The target is NAD kinase from Gammaproteobacteria.

Target sequence: MFKTIGVFGKFQDASVEAPVKALAQHLEQKGLRVKLGHTTAAEITRELPQELLHDAMHVDIDLAIVIGGDGTMLHVARKMADVQVPVVGVNRGRLGFLTDIPLNNMLSEIDQILRGEYSIEHRMMLDVTVRRGDEALYHQSALNDIVIGRHALEKLISWQVEVDQQFVTSARSDGVIIATPTGSTAYALSAGGAIMHPGTDVISMVPVSPHTLSNRPITLPASSVLSFTIHNRTENCAHVSSDGLIGYSLVGDETVEIKRSSHSVKLVHTRSYNYFAMLRAKLGWGSEQETR

Starting minibinder: DKALKEFIKNAEEYLDKAEDDIEELDDEEEAEEIREDLADELEDLRELAAAIFEKRGGKGKDIKKFLKRILLQAEFFVRYKMAEFRGLLRAR

All structures and binding outcomes here were predicted by computer, not measured.

## Candidate 1

The binder received p.Glu12Gln + p.Leu72Ala. Glu12, in helix 1, had no stable target contact, and Leu72, in helix 3, only grazed the target's His151 and Ile246. The pair ranked better than the start and was carried forward. Both positions kept their contact patterns, while binder Glu30 gained a salt bridge to target Lys282. Neither mutation was isolated, and the local contacts offered no explanation.

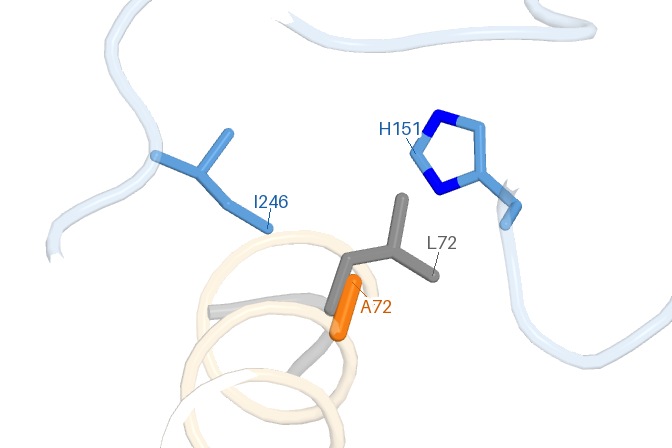
p.Leu72Ala beside target His151 and Ile246, with the old side chain gray, the new one orange and target residues blue. Throughout, dashed lines are the polar contacts of just the one model drawn; the description keeps to bonds found in a majority of the models.

## Candidate 2

In helix 2, p.Glu33Ala shortened a side chain that lay against target Arg94. It ranked about level with the best design so far and was not kept. Alanine still touched Arg94, suggesting that this contact did not need an acid. Salt bridges from binder Glu30 to target Lys282 and binder Glu36 to target Arg92 disappeared, while some packing formed elsewhere.

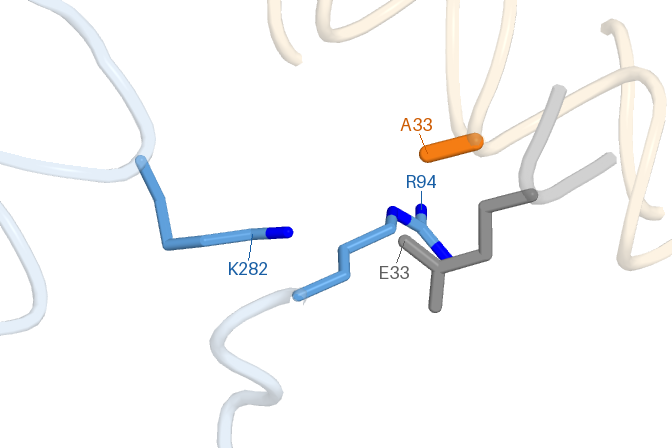
p.Glu33Ala with target Arg94 and Lys282.

## Candidate 3

Next came p.Glu24Asp + p.Glu84Gln. Glu24, in helix 1, made no lasting target contact, while Glu84, in helix 3, rested on target Ala186. The candidate ranked worse and was dropped. Gln84 kept that packing and Asp24 remained uninvolved, so the contacts did not account for the decline. Aspartate generally suits helices less well than glutamate, which may have contributed.

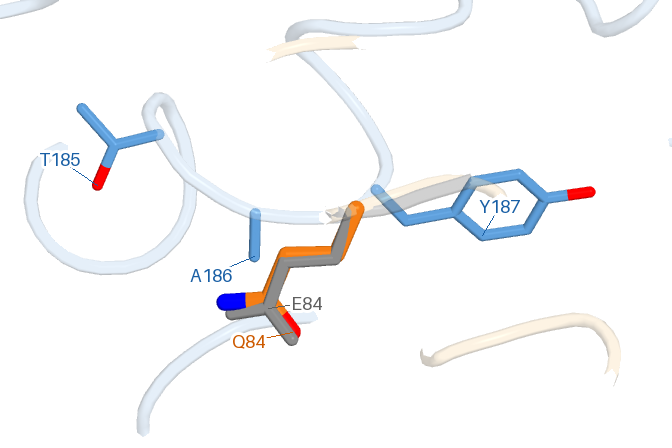
p.Glu84Gln near target Thr185, Ala186 and Tyr187.

## Candidate 4

Two charges were reversed in p.Asp21Lys + p.Arg79Glu. Asp21, in helix 1, had no regular partner on the target, whereas Arg79, in helix 3, hydrogen-bonded to the backbone of target Arg150. This ranked worse and was set aside. Neither new residue held a contact. Glutamate cannot donate a hydrogen bond as arginine does, a plausible cost, though the Lys21 change could also have mattered.

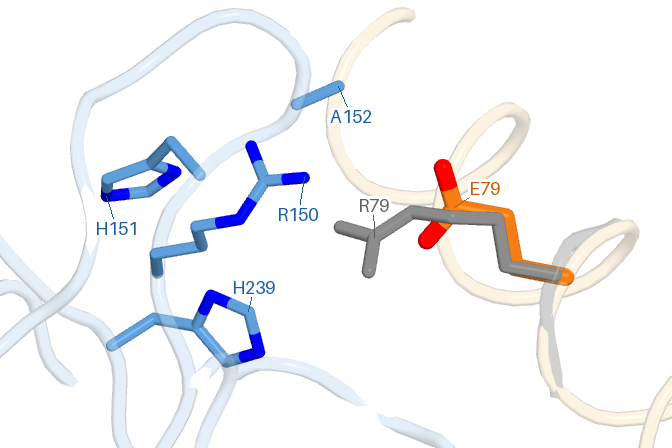
p.Arg79Glu with target Arg150, His151, Ala152 and His239.

## Candidate 5

Both mutations in p.Glu75Gly + p.Arg79Gln fell in helix 3, where Glu75 leaned on target Ala152 and Arg79 bonded to the target's Arg150 backbone. The result ranked worse than the best design so far, which stayed in place. Both contacts vanished. Glutamine may have lacked the reach, and glycine both removes packing and tends to loosen helices, but their effects could not be separated.

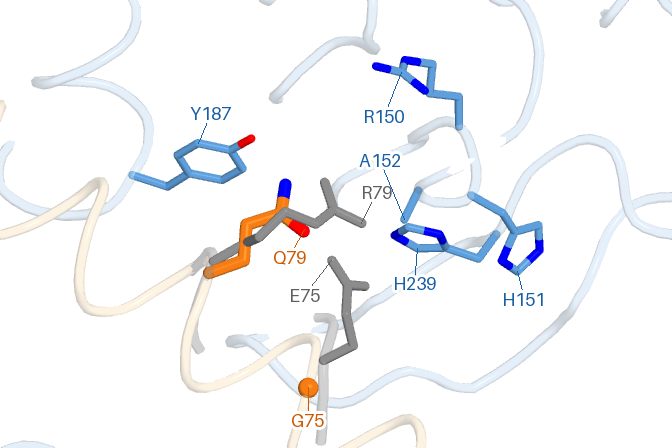
p.Glu75Gly + p.Arg79Gln near target Arg150, His151, Ala152, Tyr187 and His239.

## Candidate 6

The single mutation p.Lys5Glu reversed a helix 1 charge that had no persistent target contact. The ranking hardly moved, and Lys5 stayed. Glu5 was equally detached, which probably explained the tolerance. New contacts elsewhere, with target Ile44 and Glu47, brought no evident benefit.

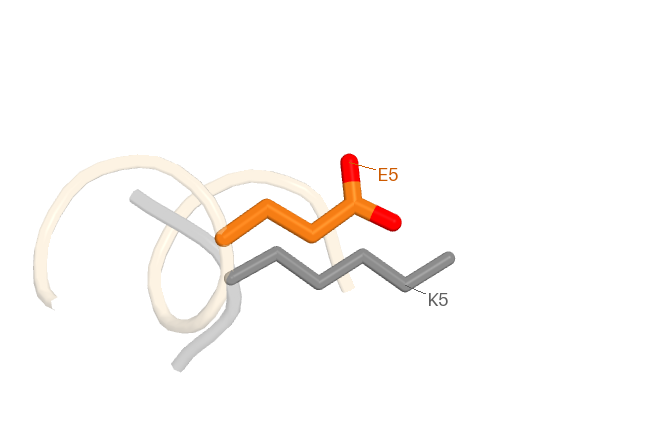
p.Lys5Glu, with no target residue close enough to draw.

## Candidate 7

With p.Glu84Ser, a small polar residue replaced the helix 3 glutamate resting on target Ala186. It ranked about the same and was not adopted. Serine preserved the packing and added a hydrogen bond to the backbone of target Tyr187. A negative charge therefore seemed unnecessary here, hinting that its removal was not what hurt candidate 3.

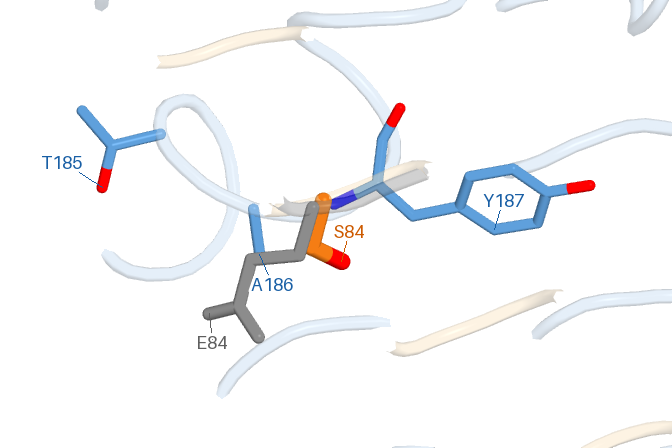
p.Glu84Ser beside target Thr185, Ala186 and Tyr187.

## Candidate 8

Helix 3 was changed by p.Gln73Val + p.Tyr80Val. Gln73 hydrogen-bonded to the target backbone at Gly244 and Ile246 and touched Leu245. Tyr80 hydrogen-bonded to target Asp145 and packed against it, Tyr187, Asp243 and Gly244.

This candidate ranked far worse and was discarded. The complex could no longer be placed with confidence. Valine is short and its side chain forms no hydrogen bonds, so the pair probably removed central anchoring, although each position's share remained unknown.

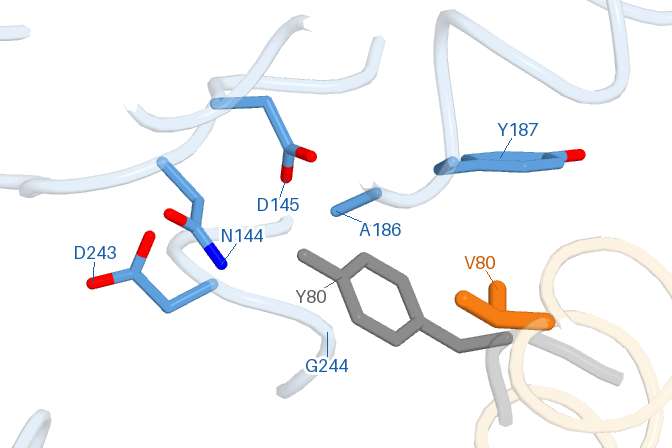
p.Tyr80Val among target Asn144, Asp145, Ala186, Tyr187, Asp243 and Gly244.

## Candidate 9

In p.Leu15Met + p.Phe77Tyr, the helix 1 leucine had no sustained target contact and the helix 3 phenylalanine just brushed target Gly244. Ranking better, this became the best design so far. Tyr77 now packed against Gly244, Met15 remained free, and binder Arg69 gained a salt bridge to target Glu47. The slightly longer tyrosine may have fitted more closely, but it was never tried alone.

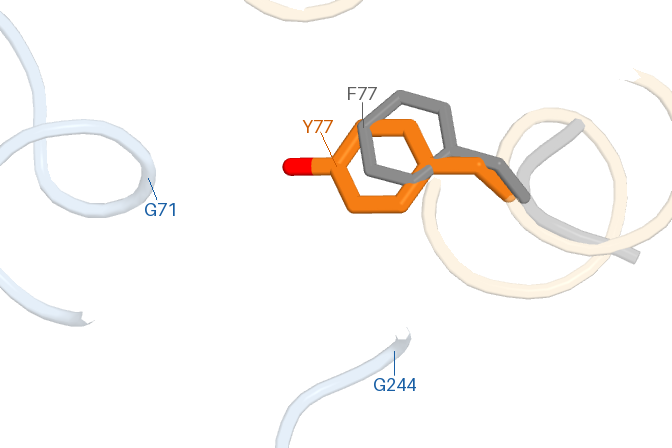
p.Phe77Tyr near target Gly71 and Gly244.

## Candidate 10

The mutation p.Glu36Ile replaced a helix 2 acid that packed against target Arg92 and formed salt bridges with it and Arg94. No real change in rank followed, so Glu36 was retained. Isoleucine kept only the packing, while binder Glu30 picked up a salt bridge to Arg94. Neighboring acids may have been able to stand in for one another at this basic loop.

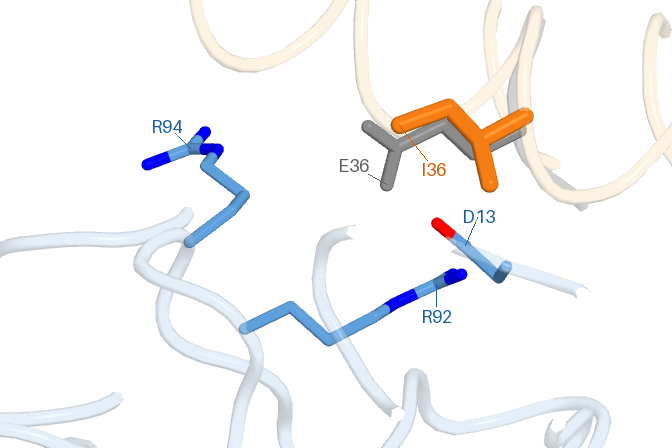
p.Glu36Ile with target Asp13, Arg92 and Arg94.

## Candidate 11

Two acids were shortened in p.Glu24Asp + p.Glu75Asp. Glu24 still had no steady partner, and Glu75 sat against target Ala152. The combination ranked worse and went no further. Asp75 scarcely reached Ala152, echoing the packing lost with glycine, and Asp24 made no stable contact. Reach at position 75 may have mattered, but Asp24 had also appeared in candidate 3 and was an equally reasonable suspect.

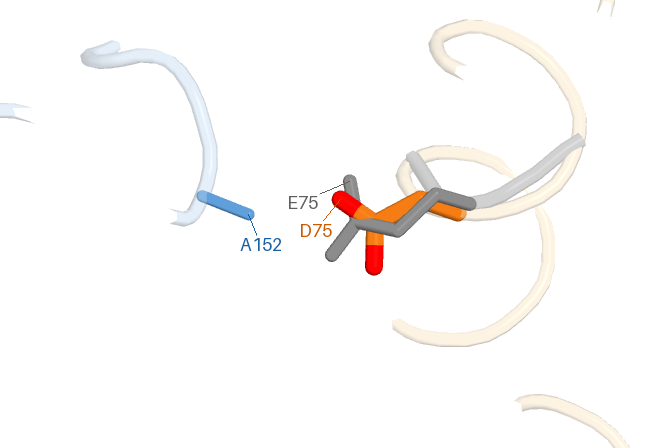
p.Glu75Asp next to target Ala152.

## Candidate 12

For p.Glu29Asp + p.Arg90Gly, the original contacts were packing of helix 2 Glu29 against target Arg94 and a hydrogen bond from helix 3 Arg90 to the target's Ser190 backbone. The candidate ranked on a par with the best design so far and did not replace it. Asp29 only skimmed Arg94 and Gly90 lost contact. Both interactions seemed dispensable, although a restored bond from binder Arg79 to target Arg150 may have compensated.

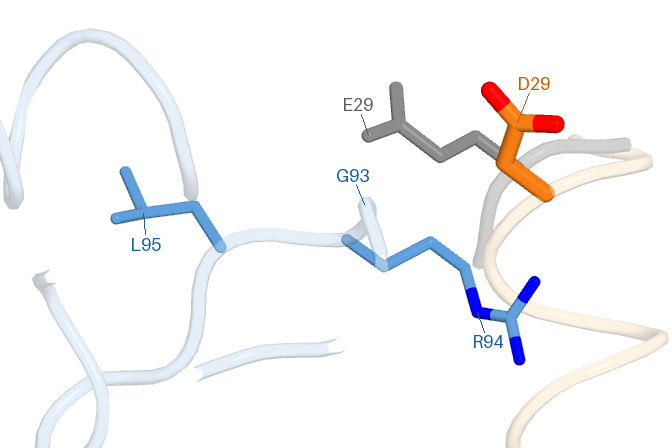
p.Glu29Asp near target Gly93, Arg94 and Leu95.

## Candidate 13

The mutations were p.Glu33Leu + p.Phe66Asn. Glu33 now touched target Arg94, paired with Lys282 and sat near the like-charged Asp70. Phe66, in helix 3, packed against target Glu47, Leu48 and Pro49. The design ranked worse and was rejected. Leu33 kept only the Arg94 packing, and Asn66 lost its contacts. Since alanine had been tolerated at position 33, losing the aromatic ring was the likelier cause, though unproven.

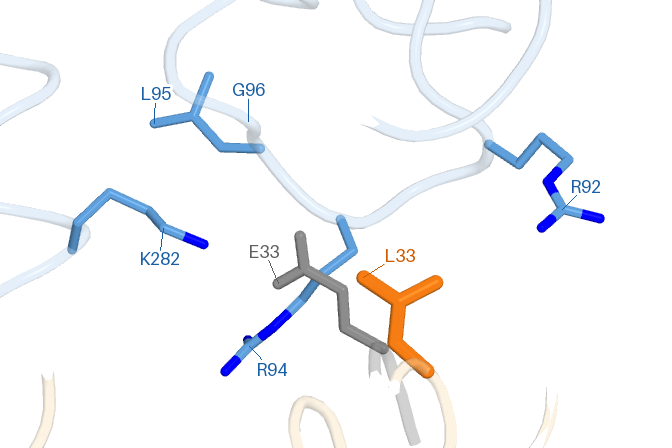
p.Glu33Leu with target Arg92, Arg94, Leu95, Gly96 and Lys282.

## Candidate 14

In the loop after helix 1, p.Leu25Ala trimmed a residue with no stable target contact. It ranked better and was kept. Ala25 merely grazed target Arg94, but the binder shifted its pose. In helix 1, Met15 settled against target Ala42 and Ile44, and Asp16 against Lys10, while helix 2 lost contacts. The gain probably came from this rearrangement, perhaps permitted by the smaller side chain.

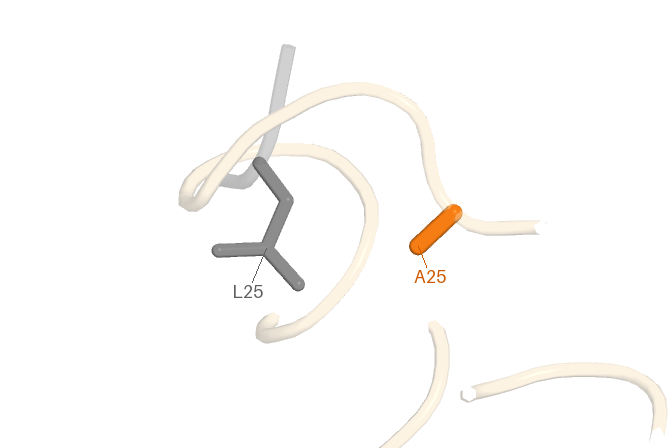
p.Leu25Ala with the old binder laid onto the new pose and no target residue close enough to draw.

## What the predictions favor

Candidate 14 was the best overall, carrying p.Glu12Gln + p.Leu15Met + p.Leu25Ala + p.Leu72Ala + p.Phe77Tyr. It ranked far better than the start, with a confidently predicted interface.

Final sequence: DKALKEFIKNAQEYMDKAEDDIEEADDEEEAEEIREDLADELEDLRELAAAIFEKRGGKGKDIKKFLKRILAQAEFYVRYKMAEFRGLLRAR

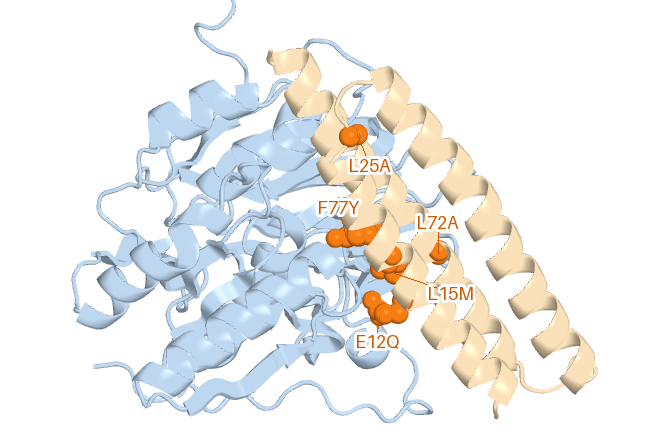
The whole final complex, with the target pale blue, the binder pale orange and side chains differing from the start as orange spheres.

The predictions favored a helix 3 core combining hydrogen bonding with aromatic packing. Binder Gln73 reached the target backbone at Gly244 and Ile246, and Tyr80 bonded to target Asp145 while lying against Tyr187. Binder Phe76 covered target His239, Ser241 and Ile246, and Tyr77 packed on target Gly244 and bonded to His75. Hydrophobic Phe66, Ile70 and Leu88 met target Leu48, Ile44 and Phe97, respectively.

In the final pose, which came with a small residue at position 25, helix 1 supplied the other main surface. Binder Gln12 bonded to target Thr40, and Met15 packed on target Ala42 and Ile44. Acids at binder positions 19, 20, 24 and 26 complemented target Lys10, Arg92 and Arg94, although these pairings were not tested in that pose.

The clearest thing to avoid was replacing binder Gln73 and Tyr80 together with valines. Paired mutations also argued, less firmly, against shortening Glu24 or Glu75, replacing Arg79, or making position 66 small and polar. Extra contacts alone did not reliably improve the predicted ranking.